The target was a bacterial BRCT domain-containing protein, possibly just one domain of it: MRYFLKTERGQPARELDEATGQQILHRGRHEGRRVVELFVLHPDGRIDRYQERARRKLGSNAIVSRTWLVETYHPERPGHWSDDRYVPSPEEALAETEPAPEAVVLVLLGAEEDDEPVLAQLAALQAQRS

The starting design was an 80-residue helical minibinder: QSESERREFRRVREKHPELYNEMMSLFNEKRAEFIAKGLDKKIEEIEDFIDEALLHFVMGDLSEEEAVSEVRKKIEEALA

The two are predicted to dock like this:
């Protein structure tokens, strides 16, 4: 499984060695920054997007827990997202589902990344390997 | 609201249209009163609160009955 890290807006994600990528996923942080978003590119070209969501008490700004929303992006249908589910963490979800060894994990440190450049980079990786 | 949050709320409404419509019907019964009182900001707040209540139902934080009750309470408080 290949791992990529994106730390800067406007720059492509850089490939990591597998051990470093596994440590970041396990720790949920890298160089003092929390992982708040990641993408998984599957061999068939589907992309799962994991984003951390704060769960708030209804009608309040008080955070009572954190969970992760998973959405599936279908690159053959631009703009199409499906299959919402909630998971306790990306590491636990990936351990349970056991994605194919050809899968690519792209990790983002920090919020506010525009998805379009990330989706474009993953589409280019998919085109190169198929 | 981010694009991802808009997608999430849209899909939640689509999966649970009966509960969403019930909560919106409660509010729509009072919408003219909000307009007559010039409470346009509160209209937006109630619509957002309905989406939040529906999300809390989906996530298992509220029952269906609790979600409806919270929306009714929010509407009553906004008109008080």

The site was a strand surface bearing the target's Arg49, Arg53, Arg55, Leu69, Glu71 and Tyr86, flanked by loops carrying Lys57 to Gly59 and Trp81 to Asp84. The binder met it mainly with helices 1 and 3. Every structure and binding effect described here, however plausible, was predicted rather than measured.

The first trial changed the binder's phenylalanine 49 to tyrosine, leucine 55 to glutamate and glutamate 70 to tyrosine. Phe49 (helix 3) and Glu70 (helix 4) had rested on the target's Leu58, Phe49 also on Gly59, while Leu55 grazed its Tyr86. The combination was computed to be strongly unfavorable against the starting design. No reliable pose emerged, leaving the cause open.

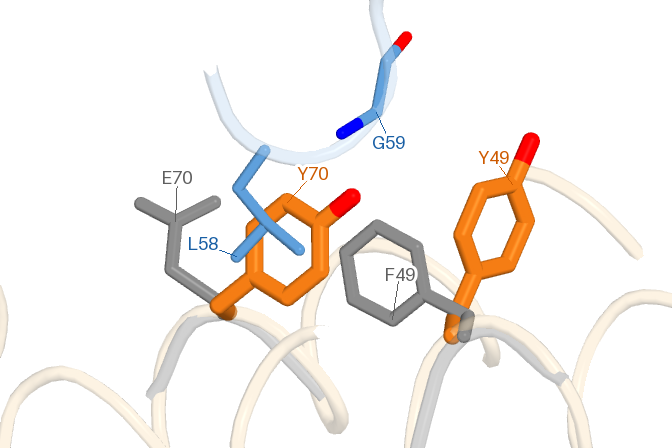
Glutamate 70 to tyrosine and phenylalanine 49 to tyrosine, overlaid on the earlier pose near target Leu58 and Gly59, with old side chains gray, new ones orange and target residues blue. Each close-up shows one of several predicted models, with close polar atoms joined by dashes; only those that persist from model to model count as bonds in the text.

The second trial took arginine 7 to valine, methionine 59 to glutamate and aspartate 61 to glutamine. Arg7, in helix 1, had paired with the target's Glu71 and touched Trp81. Met59 (helix 3) had lain on target Arg55 and Tyr86, and the loop residue Asp61 had paired with that arginine. This was computed to be very unfavorable, with no dependable pose. Losing salt bridges while charging a packing position may explain it.

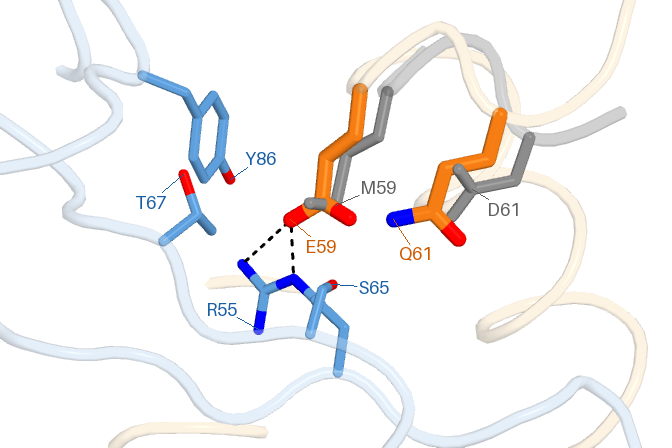
Methionine 59 to glutamate and aspartate 61 to glutamine near target Arg55 and Tyr86.

The third trial changed serine 4 to leucine, valine 12 to alanine and aspartate 61 to isoleucine. In helix 1, Ser4 had hydrogen-bonded to the target's Arg49, Arg53 and Glu71, and Val12 made no steady contact; Asp61 held its salt bridge. The set was computed to be favorable and became the best design so far. Leu4 packed on target Arg53 and Ile61 on Arg55, while the binder's Lys15 reached the target's Asp84 backbone and Val58 met Tyr86. Arginine has a long aliphatic stem, and covering it may have outweighed the lost polar bonds.

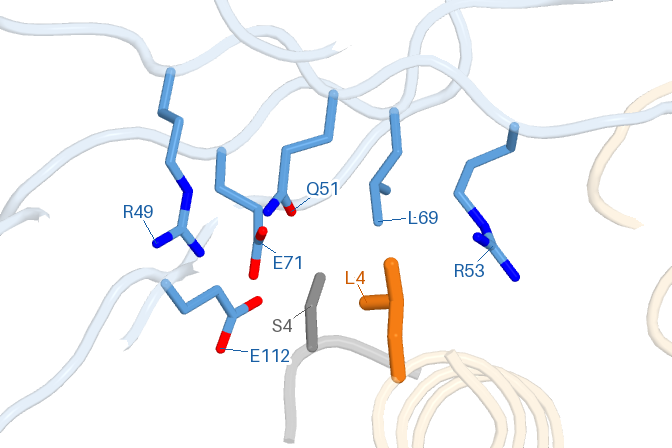
Serine 4 to leucine among target Arg49, Arg53 and Glu71.

The fourth trial combined arginine 7 to valine, phenylalanine 49 to threonine and isoleucine 61 to alanine. These residues had engaged the target's Glu71, Leu58 and Arg55, respectively. The effect was computed to be heavily unfavorable, and the binder could not be placed with confidence. Smaller side chains probably left gaps across the interface.

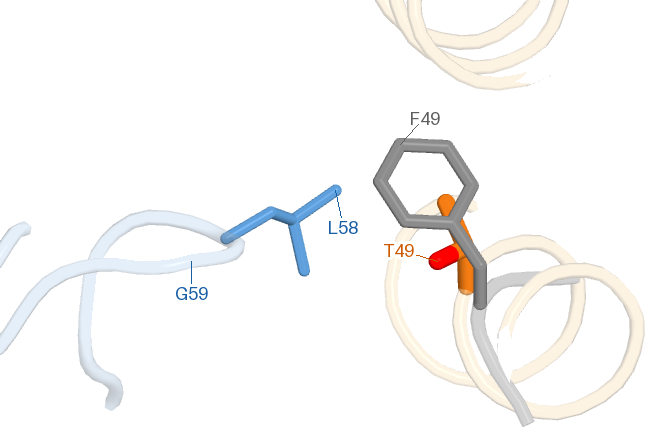
Phenylalanine 49 to threonine beside target Leu58 and Gly59.

In the fifth trial, glutamate 5 went to tryptophan and histidine 56 to glutamine. Glu5 (helix 1) had brushed the target's Arg53; His56 (helix 3) had bonded to its Arg56 backbone and lain against Leu58. The pair was computed to be strongly favorable and was carried forward. Trp5 covered target Arg53 and Arg55, Gln56 bonded to the backbone of both Arg56 and Leu58, and the binder's Glu52 gained a salt bridge to Arg55. A flexible amide that donates and accepts hydrogen bonds plausibly suited this loop, though either mutation could have driven the gain.

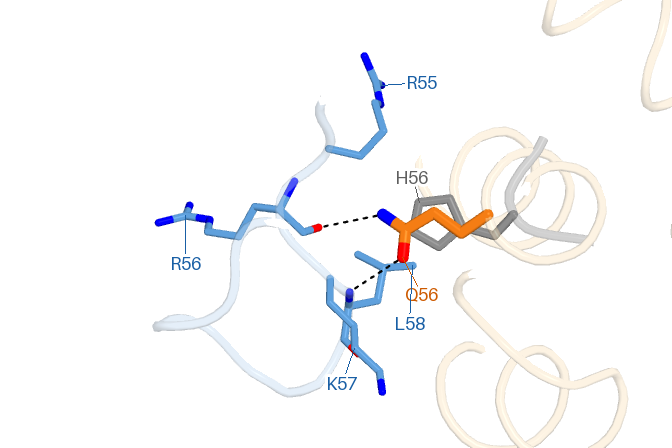
Histidine 56 to glutamine against target Arg55 to Leu58.

The sixth trial changed glutamate 3 to tyrosine and phenylalanine 9 to alanine in helix 1, and serine 25 to glycine in helix 2. Only Phe9 had touched the target, faintly, at Arg55. Computed to be favorable, this became the best design so far. The contacts did not explain why: none of the new residues engaged the target steadily, and Trp5 lost its arginine packing.

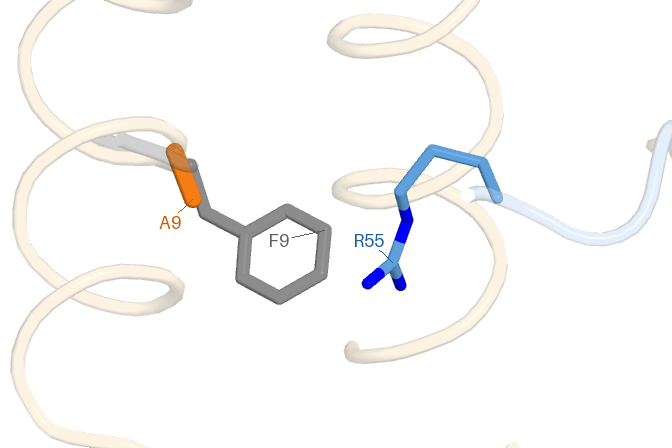
Phenylalanine 9 to alanine near target Arg55.

The seventh trial took leucine 62 to glutamine and glutamate 70 to phenylalanine. Leu62, in a loop, had packed on the target's Lys57 and Leu58; Glu70 had touched Leu58 and bonded to the Gly59 backbone. The result was computed to be unfavorable. Gln62 traded packing on Leu58 for a backbone hydrogen bond, and Phe70 packed on Leu58 and Gly59 without the glutamate's bond. Each position may have suited its original polarity better.

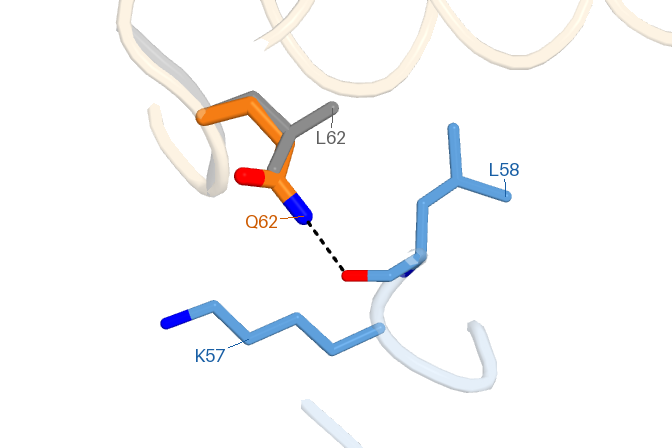
Leucine 62 to glutamine beside target Lys57 and Leu58.

The eighth trial changed glutamine 56 to methionine, methionine 59 to phenylalanine and isoleucine 61 to histidine. Gln56 had held the target's loop backbone, Met59 had spanned its Arg53, Arg55 and Tyr86, and Ile61 had touched Arg55, Lys57 and Ser65. Together these were computed to be sharply unfavorable, without a credible pose. Methionine cannot reproduce an amide's hydrogen bonds, and rigid rings may have fitted poorly.

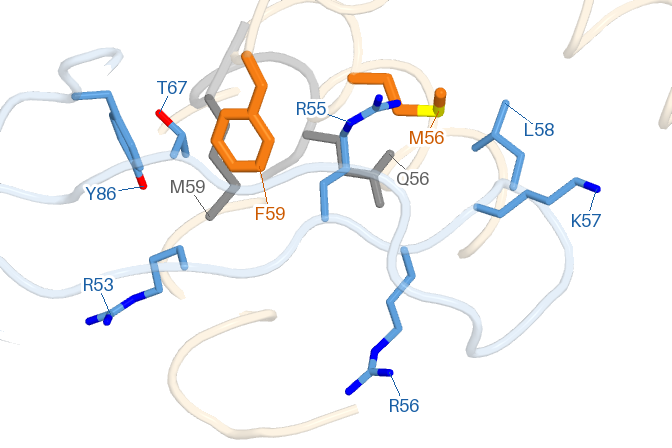
Methionine 59 to phenylalanine and glutamine 56 to methionine near target Arg55, Leu58 and Tyr86.

The ninth trial joined glutamate 52 to glutamine, glutamine 56 to tyrosine and glutamate 70 to tyrosine. All had touched the target's Leu58, with Glu52, in helix 3, also pairing with Arg55. The computed effect was very unfavorable, and the pose uncertain. A neutralized charge and disrupted backbone bonds were plausible causes.

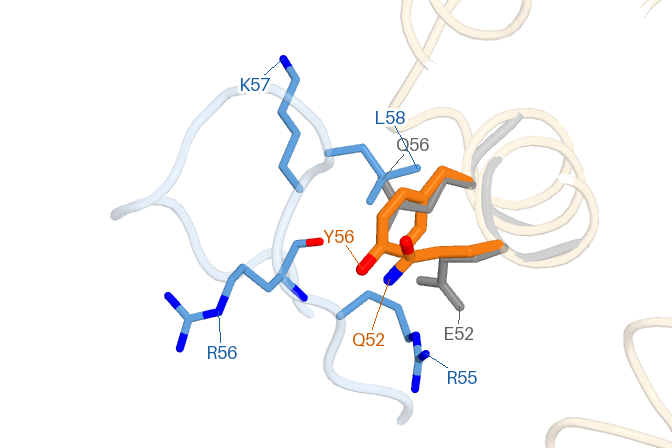
Glutamine 56 to tyrosine and glutamate 52 to glutamine, overlaid near target Arg55 to Leu58.

The tenth trial changed arginine 11 to lysine, glutamate 52 to glutamine and glutamate 70 to isoleucine. Arg11, in helix 1, had engaged the target's Glu71, Asp84 and Trp81 backbone; the glutamates had bonded to Arg55 and Gly59. This was computed to be strongly unfavorable, with no trustworthy placement. Lysine keeps the charge but lacks arginine's branched hydrogen-bonding head, which may have compounded the loss of the acids.

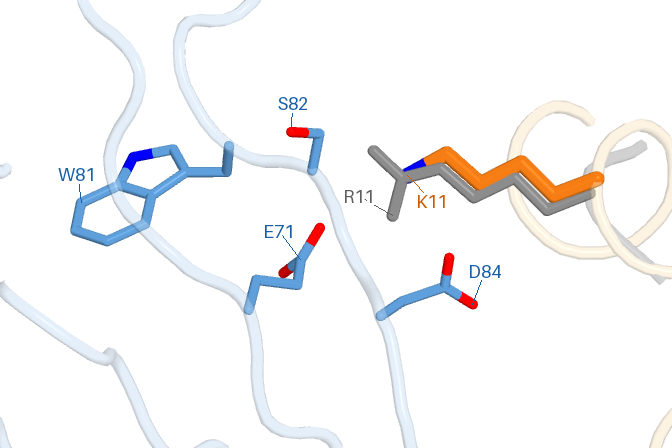
Arginine 11 to lysine, overlaid near target Glu71, Trp81 and Asp84.

The eleventh trial took lysine 15 to tyrosine, glutamine 56 to phenylalanine and valine 58 to isoleucine. Lys15 (helix 1) had paired with the target's Asp84, Gln56 had gripped its loop, and Val58 (helix 3) had touched Tyr86. The variant was computed to be highly unfavorable and found no firm pose. Aromatic rings probably could not replace the polar anchors.

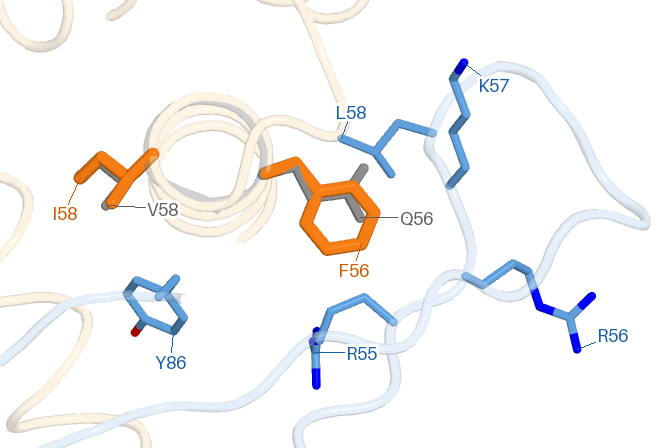
Glutamine 56 to phenylalanine and valine 58 to isoleucine, overlaid near target Arg56, Leu58 and Tyr86.

The twelfth trial changed arginine 31 to lysine, phenylalanine 49 to tyrosine and isoleucine 61 to aspartate. Arg31 (helix 2) had no steady target contact, Phe49 lay on the target's Leu58, and Ile61 on Arg55, Lys57 and Ser65. The change was computed to be strongly unfavorable. Tyr49 packed on Leu58 and Gly59. Asp61 paired with Arg55 but left Lys57 and Ser65, and the binder's Glu52 lost its own bridge to Arg55. The acids may have competed, sacrificing packing for little gain.

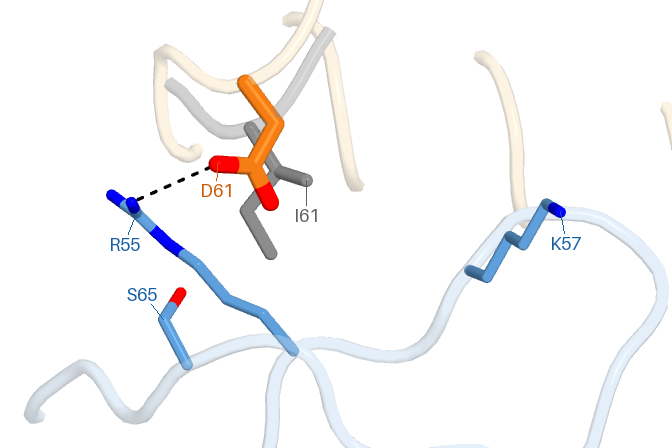
Isoleucine 61 to aspartate among target Arg55, Lys57 and Ser65.

The thirteenth trial combined lysine 15 to methionine, methionine 59 to phenylalanine and glutamate 70 to tyrosine. Their target partners had included Asp84, Tyr86 and Gly59, respectively. Binding was computed to be far less favorable, and no pose was convincing. Removing the charge facing Asp84 could have contributed, as could the added bulk.

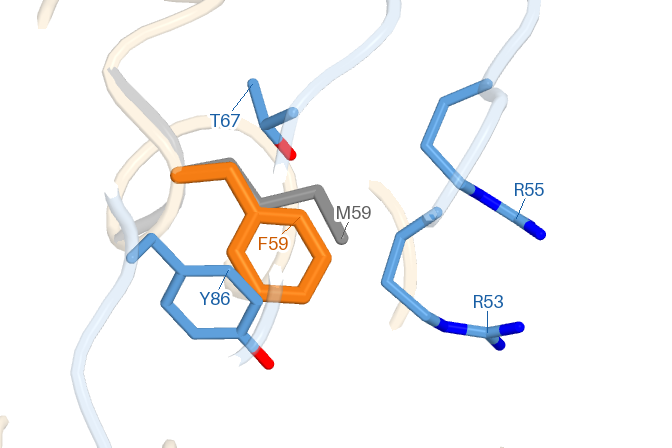
Methionine 59 to phenylalanine, overlaid near target Arg53, Arg55 and Tyr86.

The fourteenth trial changed lysine 15 to tyrosine, alanine 53 to tyrosine and glutamine 56 to tryptophan. Lys15 had held the target's Asp84, while in helix 3 Ala53 grazed Leu58 and Gln56 bonded to its backbone. These mutations were computed to be very unfavorable, leaving placement unresolved. Large rings may have crowded the target's loop.

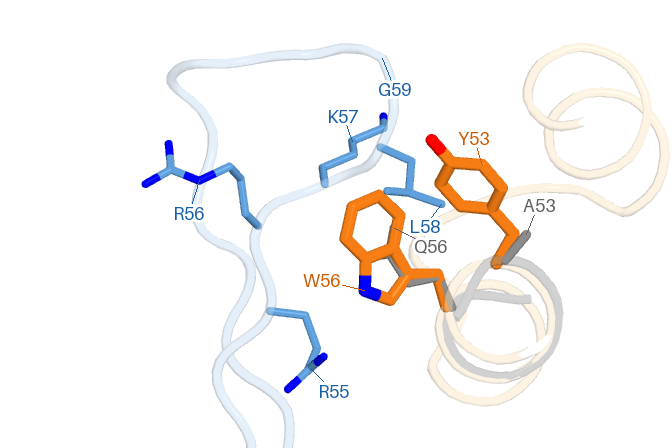
Glutamine 56 to tryptophan and alanine 53 to tyrosine, overlaid near target Arg55 to Gly59.

The fifteenth trial took glutamate 8 to histidine and lysine 15 to arginine. Glu8, in helix 1, had paired with the target's Arg53, bonded to Tyr86 and packed on Leu69; Lys15 had engaged Asp84. The outcome was computed to be heavily unfavorable, with no reliable pose. Since position 15 stayed positive, the missing acid was the likelier cause, though it was not isolated.

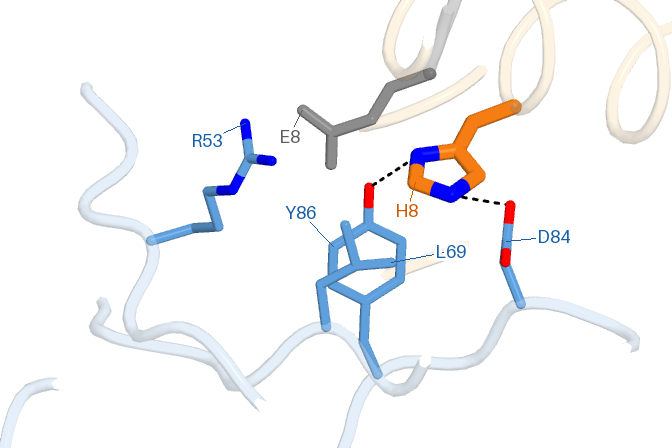
Glutamate 8 to histidine among target Arg53, Leu69 and Tyr86.

The sixteenth trial changed arginine 7 to tryptophan and glutamate 52 to serine. Arg7 had paired with the target's Glu71 despite the like charge of nearby Arg49, and Glu52 with Arg55. The pair was computed to be strongly unfavorable, and its pose was doubtful. Any relief from repulsion apparently failed to offset the lost salt bridges.

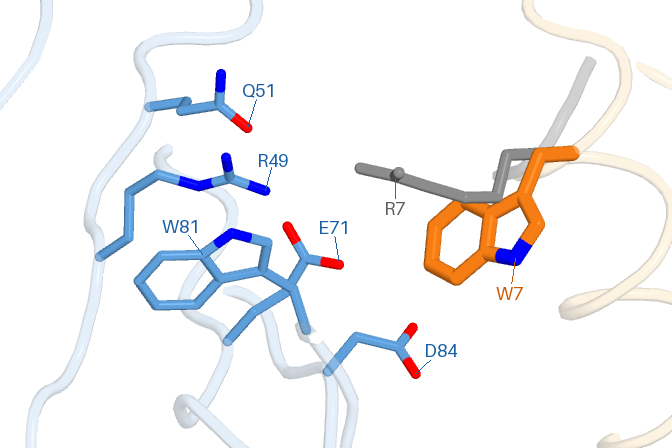
Arginine 7 to tryptophan, overlaid near target Arg49, Glu71 and Trp81.

The best design overall came from the sixth trial and carried Tyr3, Leu4, Trp5, Ala9, Ala12, Gly25, Gln56 and Ile61. Its interface was confidently modelled, and its binding was computed to be far more favorable than the start's: QSYLWRREARRAREKHPELYNEMMGLFNEKRAEFIAKGLDKKIEEIEDFIDEALLQFVMGILSEEEAVSEVRKKIEEALA

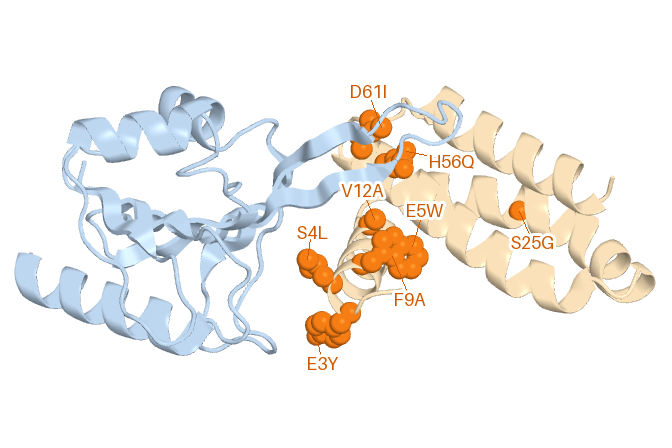
The final complex, with the target pale blue, the binder pale orange and side chains differing from the start as orange spheres.

The predictions favored matched charges surrounded by aliphatic packing. In helix 1, that meant Arg7 and Arg11 facing the target's Glu71, Lys15 facing Asp84, and Glu8 facing Arg53 and Tyr86. In helix 3, it meant Glu52 against the target's Arg55 and an amide, Gln56, against its loop backbone. The binder's Leu4, Met59 and Ile61 covered the target's arginines, Val58 met Tyr86, and Phe49, Leu62 and Glu70 surrounded Leu58, with Glu70 also bonding to Gly59.

The predictions disfavored removing those charges, putting aromatics at binder positions 56, 59 or 70, and replacing Ile61 with a small or polar residue. Because mutations were always tested in groups, these preferences were inferred from combinations rather than established for single positions.